# Reading a minibinder's interface with glucokinase

Our target was a glucokinase from Gammaproteobacteria: MNNDNKRSAGGLGLVGDIGGTNARFALWRGQRLDSIEVLACADYPRPELAVRDYLARIGESVANIDSVCLAGAGPVGAADFRFTNNHWVINRAAFREELGLDHLLLVN

Our starting point was a 92-residue minibinder: SKYEILYAFLTFKLGLLLDEYKEGKISKEEFMRRFINIIKDYLPEKKLREIERKLKEAKSPEELEKVKEVALSFLGEELDKAEAAARRAAAQ

Structure prediction before any mutation:
Amino acid sequence: MNNDNKRSAGGLGLVGDIGGTNARFALWRGQRLDSIEVLACADYPRPELAVRDYLARIGESVANIDSVCLAGAGPVGAADFRFTNNHWVINRAAFREELGLDHLLLVN
Amino acid sequence: SKYEILYAFLTFKLGLLLDEYKEGKISKEEFMRRFINIIKDYLPEKKLREIERKLKEAKSPEELEKVKEVALSFLGEELDKAEAAARRAAAQ
Repeated sequence: MNNDNKRSAGGLGLVGDIGGTNARFALWRGQRLDSIEVLACADYPRPELAVRDYLARIGESVANIDSVCLAGAGPVGAADFRFTNNHWVINRAAFREELGLDHLLLVN
Repeated sequence: SKYEILYAFLTFKLGLLLDEYKEGKISKEEFMRRFINIIKDYLPEKKLREIERKLKEAKSPEELEKVKEVALSFLGEELDKAEAAARRAAAQ
């Protein structure tokens, strides 16, 4: 793979590593990561709100994000991803719809 | 595509791990173990063994950064193959 120009020509990507206390987010732009921020999971009732606040902090519109990949501790395979080490639950369809995503990946 | 965002995530995860090591938060042994665990599902065994060897041989954070770049190159190749295979299947 050529990291500079063979990846898709799409909107921006967002990646996140969700722990029990902190969520770390970064933006994928121009085939590089930038804008790494750390948010406290306890400050947000839902992960969608943490993502929205992350984007607000870095001055980026939700409308520009078409793909998200998040990692966290939890069983996969159900419509809901329930984090085992914090209070968050992600309904995959609702998360995609609320944020307007083409792609959502949840990984362990 | 989902393959591009997965590649972005792998880049992010390996970078965070290397930062933890550079900050003295984890040992080299723990760093190597976590590094392999992040990539093991995406690479064939031969490439995993090559990365493991390079991690063991690296003597500086700068050398570990280069090993990360090699691993990401291998990951990109495998994800490109997977995306191409998926596109062929969808076209049939």

Let's look at the site. The binder's first helix lay across the target's β-strands, which offered nonpolar side chains such as V15, L33 and L105, the aromatic W28, and the charged D17 and R24. All structures and binding effects here were computed, and none was tested experimentally.

Each step was made on the baseline, the best design so far. Substitutions always refer to the binder.

## The first helix and the target's strands

In step 1, E4V, A8N, K13Y and D80S were predicted to reduce affinity sharply. Binder E4 and A8 had touched target W28, and binder K13 had formed a salt bridge with target D17. The variant could not be placed reliably, so its contacts were unknown.

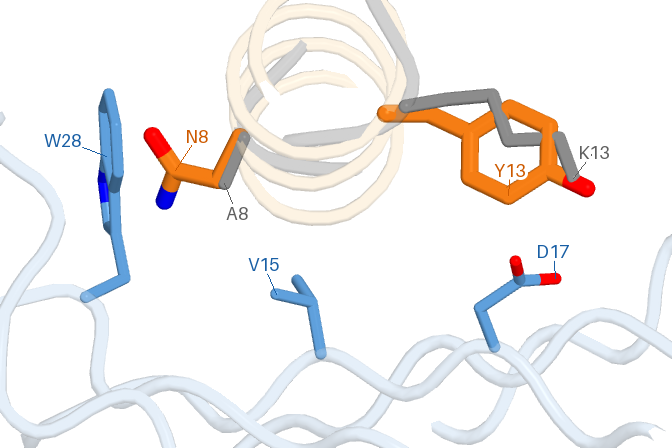
A8N and K13Y near target V15, D17 and W28, overlaid on the earlier pose, with old side chains gray, new ones orange and target residues blue. In every panel, a dashed line is a polar contact in that particular model; the discussion ignores those that don't recur across predictions.

What Y3E, L6F, A8V and D80S did in step 2 was greatly weaken predicted binding. Binder L6 had grazed target L105, and A8 had rested against target W28. Larger side chains may have crowded those spots, but the binding geometry was uncertain.

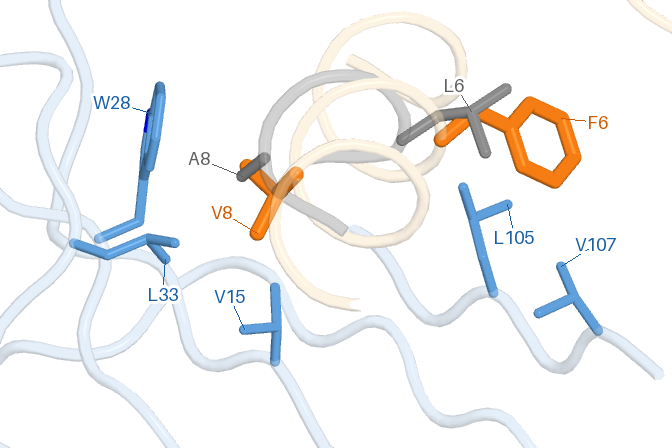
A8V and L6F, overlaid on the earlier pose, near target V15, W28 and L105.

With I5V, L6Q, L16Q and E77F in step 3, binding was likely to be much poorer. The shorter valine kept target S67, V68 and C69 but lost G13, V15 and L105, while binder F12 lost target F25. Binder Q6 met target L105 and Q16 hydrogen-bonded to target D17, apparently without making up for the lost packing.

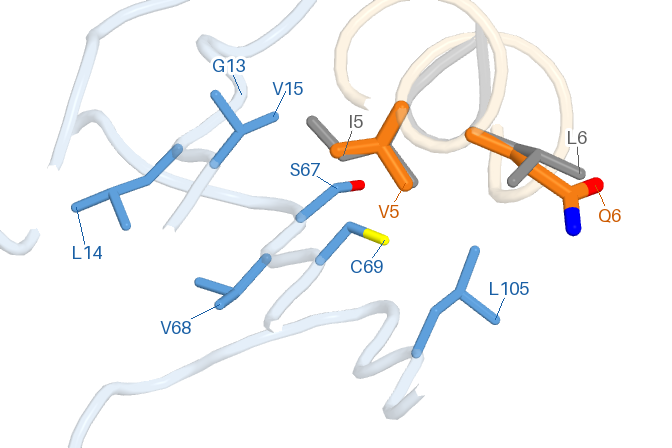
I5V and L6Q beside target V15, S67, C69 and L105.

The predicted affinity conferred by Y7Q, step 4, trailed far behind the baseline's. The tyrosine had leaned on target W28, whereas glutamine found no lasting partner. This single substitution suggested that the tryptophan benefited from an aromatic neighbor.

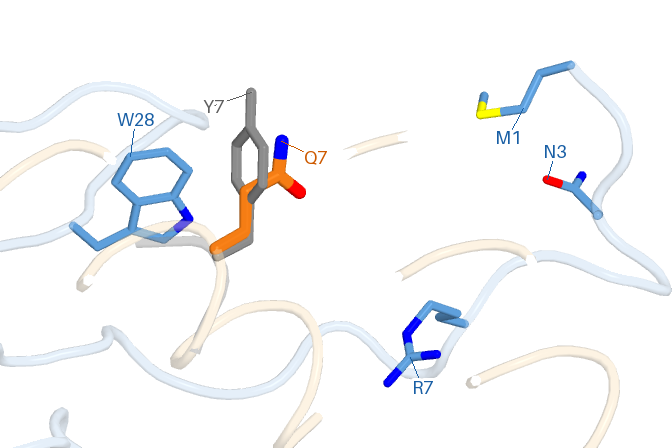
Y7Q near target R7 and W28.

In step 5, L6Q alone was predicted to be highly detrimental to binding. Leucine had only brushed target L105, and with glutamine the complex became uncertain. So light a contact hardly explained the loss; perhaps leucine also supported the binder's fold.

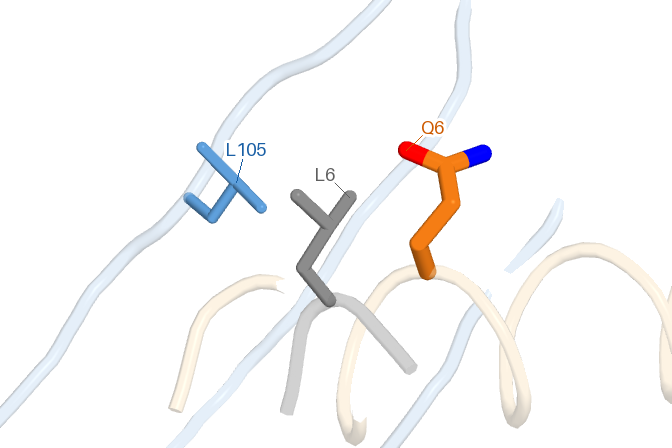
L6Q beside target L105.

K2Q, step 6, was predicted to roughly preserve affinity. Lysine had lain against target H103 and L105, and glutamine only skimmed them, so neither the charge nor the closer fit seemed essential. The baseline kept K2.

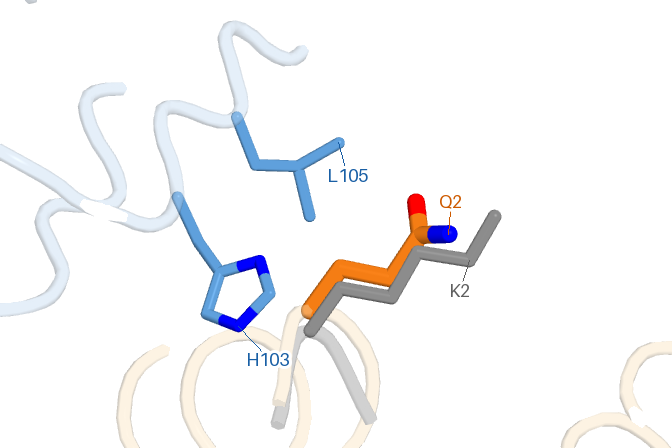
K2Q beside target H103 and L105.

## Around binder position 12

F12I, in step 7, greatly weakened predicted binding. The phenylalanine had nestled among target V15, G16, R24, F25, A26, L33 and I36, and the variant had no dependable placement. Isoleucine is hydrophobic too, so the ring's size and flat shape probably mattered.

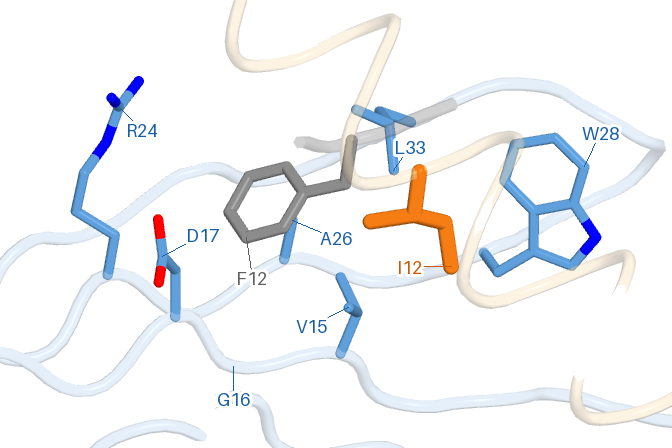
F12I among target V15, R24, A26 and L33.

When F12I came with G76A, E77D and D80E in step 8, binding was again likely to be far poorer. Those added positions, on the fourth helix, had made no steady contact with the target, and the complex remained unresolved.

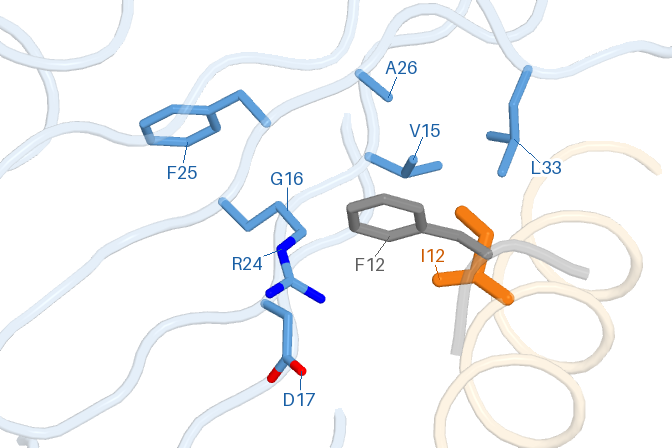
F12I near target V15, F25, A26 and L33.

The affinity expected from S1H, E4W, I5Y and F12L in step 9 fell far below the baseline's. These enlarged the side chains facing target H103, W28 and C69 while removing the ring at binder position 12. No credible arrangement emerged, and no single cause could be assigned.

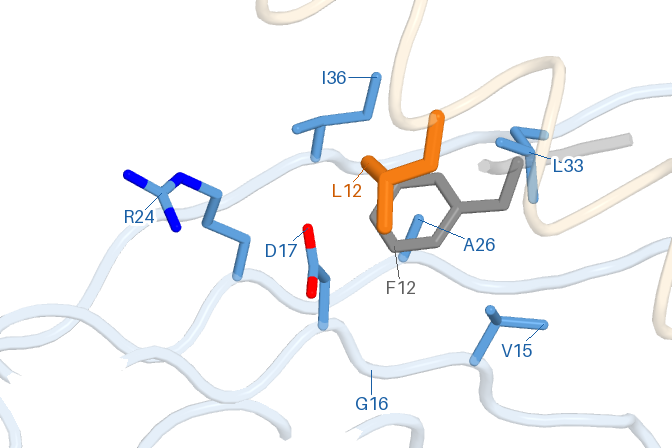
F12L among target V15, A26, L33 and I36.

## The third helix and the binding face

In step 10, E52A was predicted to be beneficial for binding. Neither residue at this third-helix position held a contact with the target, so the interface offered no explanation. Alanine favors helices and may have steadied the binder. E52A entered the baseline.

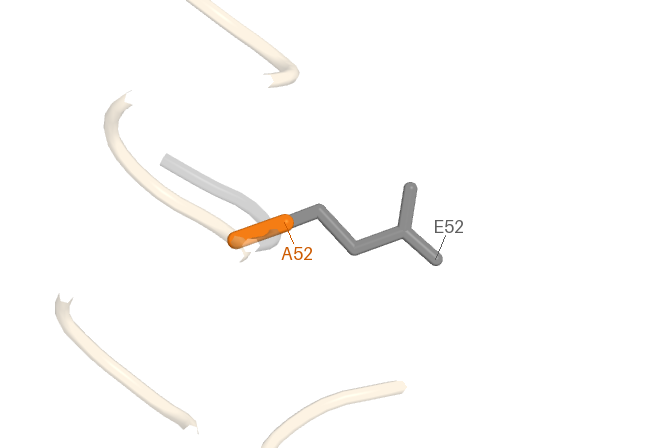
E52A, with no target residue close enough to be drawn.

I5M, A8W, F12L and K13R, step 11, were predicted to reduce affinity severely. Arginine kept the charge that had paired with target D17, but the other substitutions reshaped the nonpolar face, including a bulky tryptophan where alanine had met target W28. The new contacts could not be established.

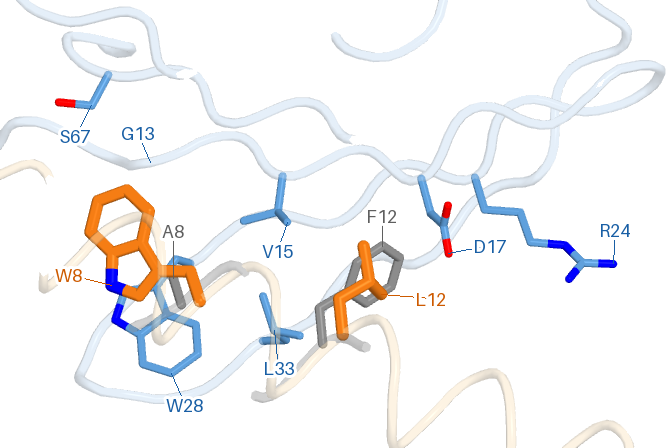
F12L and A8W near target V15, W28 and L33.

What F9G, K13L, E20D and R34Q did in step 12 was strengthen predicted binding. Binder F9 had covered target V15, C69, A71 and V107; glycine only grazed V15 and C69, and binder I5 also lost V15. Binder L13 gave up lysine's salt bridge but lay against target D17 and A71. Binder D20 formed a salt bridge with target R24 that the longer glutamate had not, while Q34 stayed off the interface.

The new packing and charge pair may have outweighed the losses, but no substitution was isolated. All four joined the baseline.

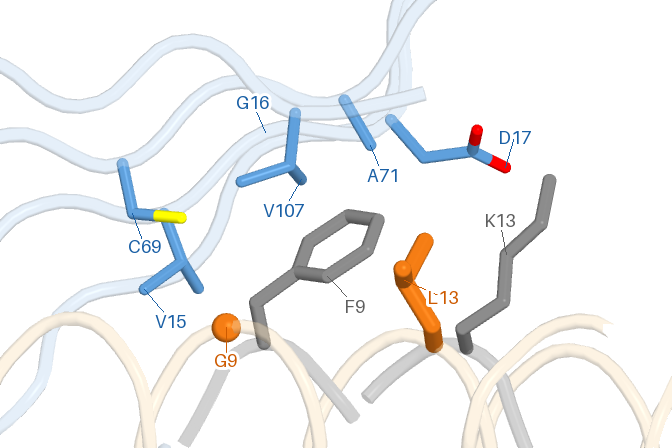
F9G and K13L near target V15, D17, C69 and A71.

## The first helix near W28 and C69

With S1P, E4L, G9P and D80E in step 13, binding was likely to be far poorer. Binder E4 had touched target R7 and hydrogen-bonded to W28, a bond leucine's side chain cannot make. Proline at position 9 could also have bent the helix, though the model gave no trustworthy complex to check.

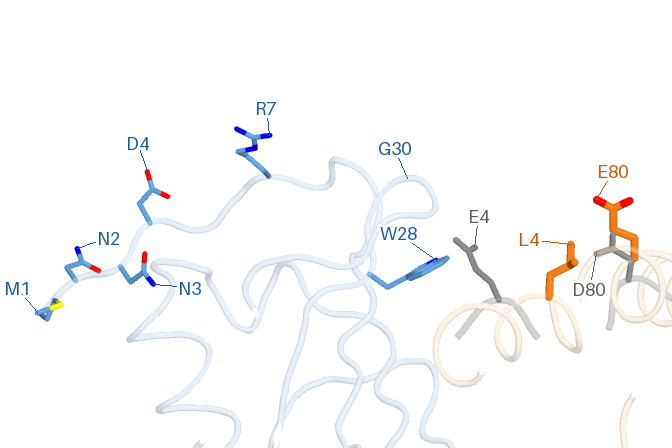
E4L and D80E, with target R7, W28 and G30 drawn.

The predicted affinity conferred by S1R, I5N, A8S and F12R, step 14, lagged far behind the baseline's. Binder I5, A8 and F12 had met largely nonpolar target surface, where burying polar or charged groups is costly. That was a plausible cause, but the variant's position was uncertain.

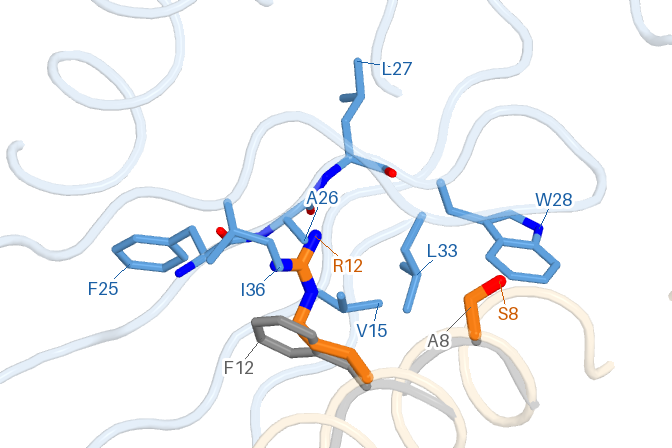
F12R and A8S, overlaid on the earlier pose, near target V15, W28 and L33.

In step 15, E4R, I5F, T11I and D80E were predicted to be strongly detrimental. Binder R4 let go of target R7 and W28, and F5 retained only target G13 and S67, suggesting that a larger side chain fitted no better. Binder I11 traded target L33 for W28, which binder Y7 no longer reached.

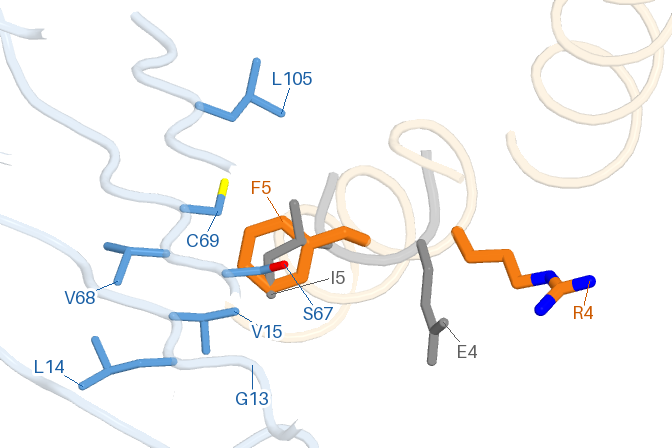
I5F and E4R, with target G13, S67, C69 and L105 drawn.

E4K, I5A, L16H and E83M, step 16, were predicted to reduce affinity markedly. Lysine, like arginine, lost target R7 and W28, and alanine only skimmed target S67, C69 and L105. Binder H16 hydrogen-bonded to target D17 and R24, but binder D20 lost its salt bridge and L6 lost target L105. Binder T11 shifted from target L33 to W28, and F12 gained target D17. The new contacts apparently did not compensate.

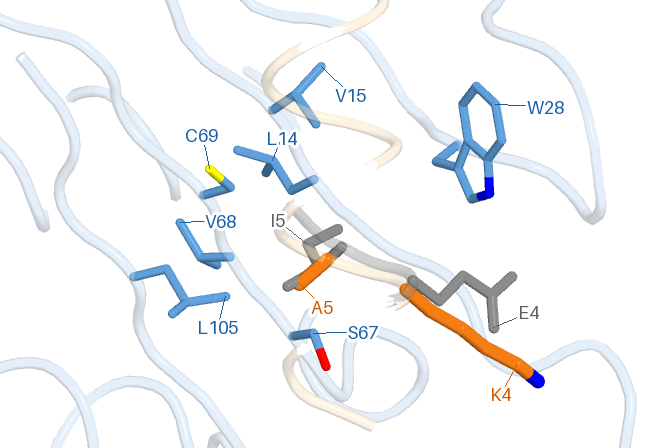
I5A and E4K near target W28, S67, C69 and L105.

## The edges of the interface

Y3F, in step 17, left predicted binding about where it was. Neither ring engaged the target steadily, so the hydroxyl seemed dispensable. The baseline kept Y3.

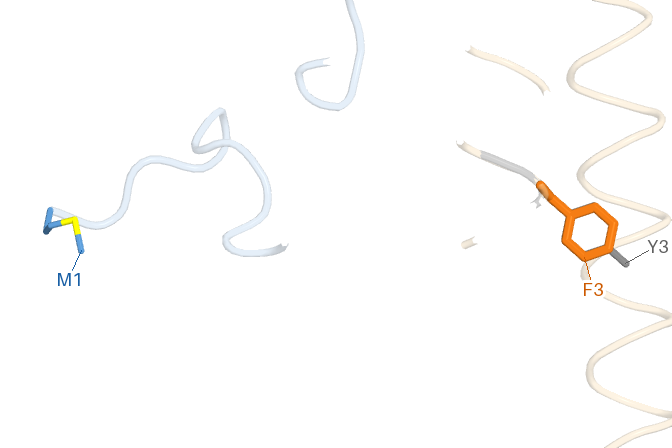
Y3F near target M1.

With Y3V, A8L, D20E and Y42L in step 18, binding was likely to be much poorer. These enlarged the alanine against target W28, lengthened the aspartate paired with target R24, and replaced a loop tyrosine that had brushed target V107. The modeled complex was too uncertain to separate their effects.

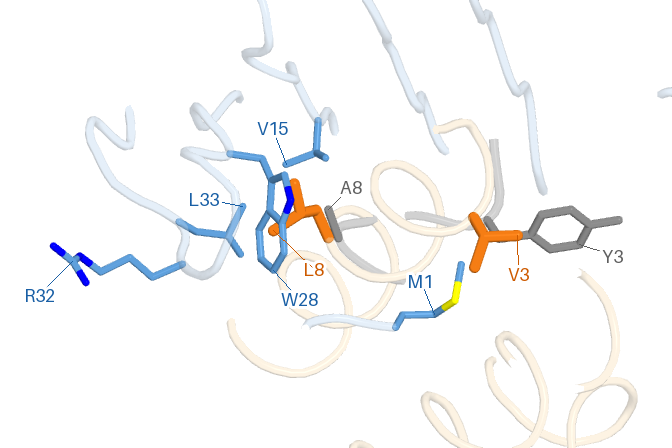
A8L and Y3V, overlaid on the earlier pose, near target V15, W28 and L33.

## What this target wants

The best design came from step 12 and carried F9G, K13L, E20D, R34Q and E52A. It was predicted to bind far better than the starting design, with a confidently modeled interface.

Here is its sequence: SKYEILYAGLTFLLGLLLDDYKEGKISKEEFMRQFINIIKDYLPEKKLREIARKLKEAKSPEELEKVKEVALSFLGEELDKAEAAARRAAAQ

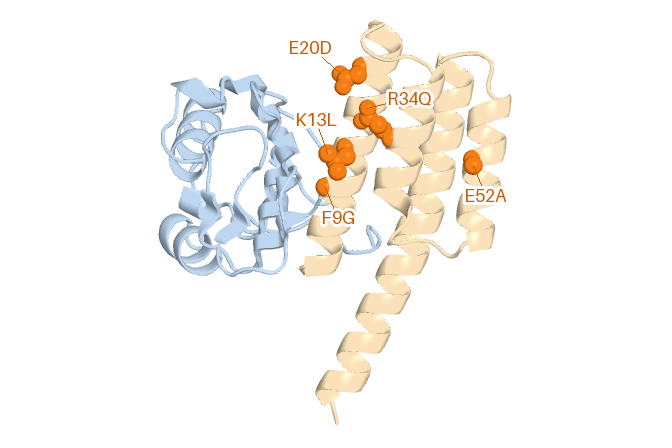
The final complex, with the target pale blue, the binder pale orange and side chains that differ from the start as orange spheres.

So what did the predictions favor? The first helix carried the interface. Single substitutions supported phenylalanine at binder position 12, near target V15, A26 and L33, tyrosine at 7 against target W28, and leucine at 6 beside target L105. Binder positions 2 and 3 tolerated conservative changes, and alanine was preferred to glutamate at the distant position 52.

Grouped substitutions gave less certain guidance. They favored isoleucine at binder position 5 against target C69 and L105, and glutamate at 4 and a small alanine at 8 against target W28. They also favored keeping T11 by target L33 and L16 by target D17 and R24. Glycine at 9, leucine at 13 and an aspartate at 20 paired with target R24 were supported only as a set, together with Q34.

The predictions argued against losing the ring at 7 or 12 and against glutamine at 6. More tentatively, they argued against resizing 5, enlarging 8, putting positive charge at 4 or proline within the helix, and trading nonpolar packing for new hydrogen bonds.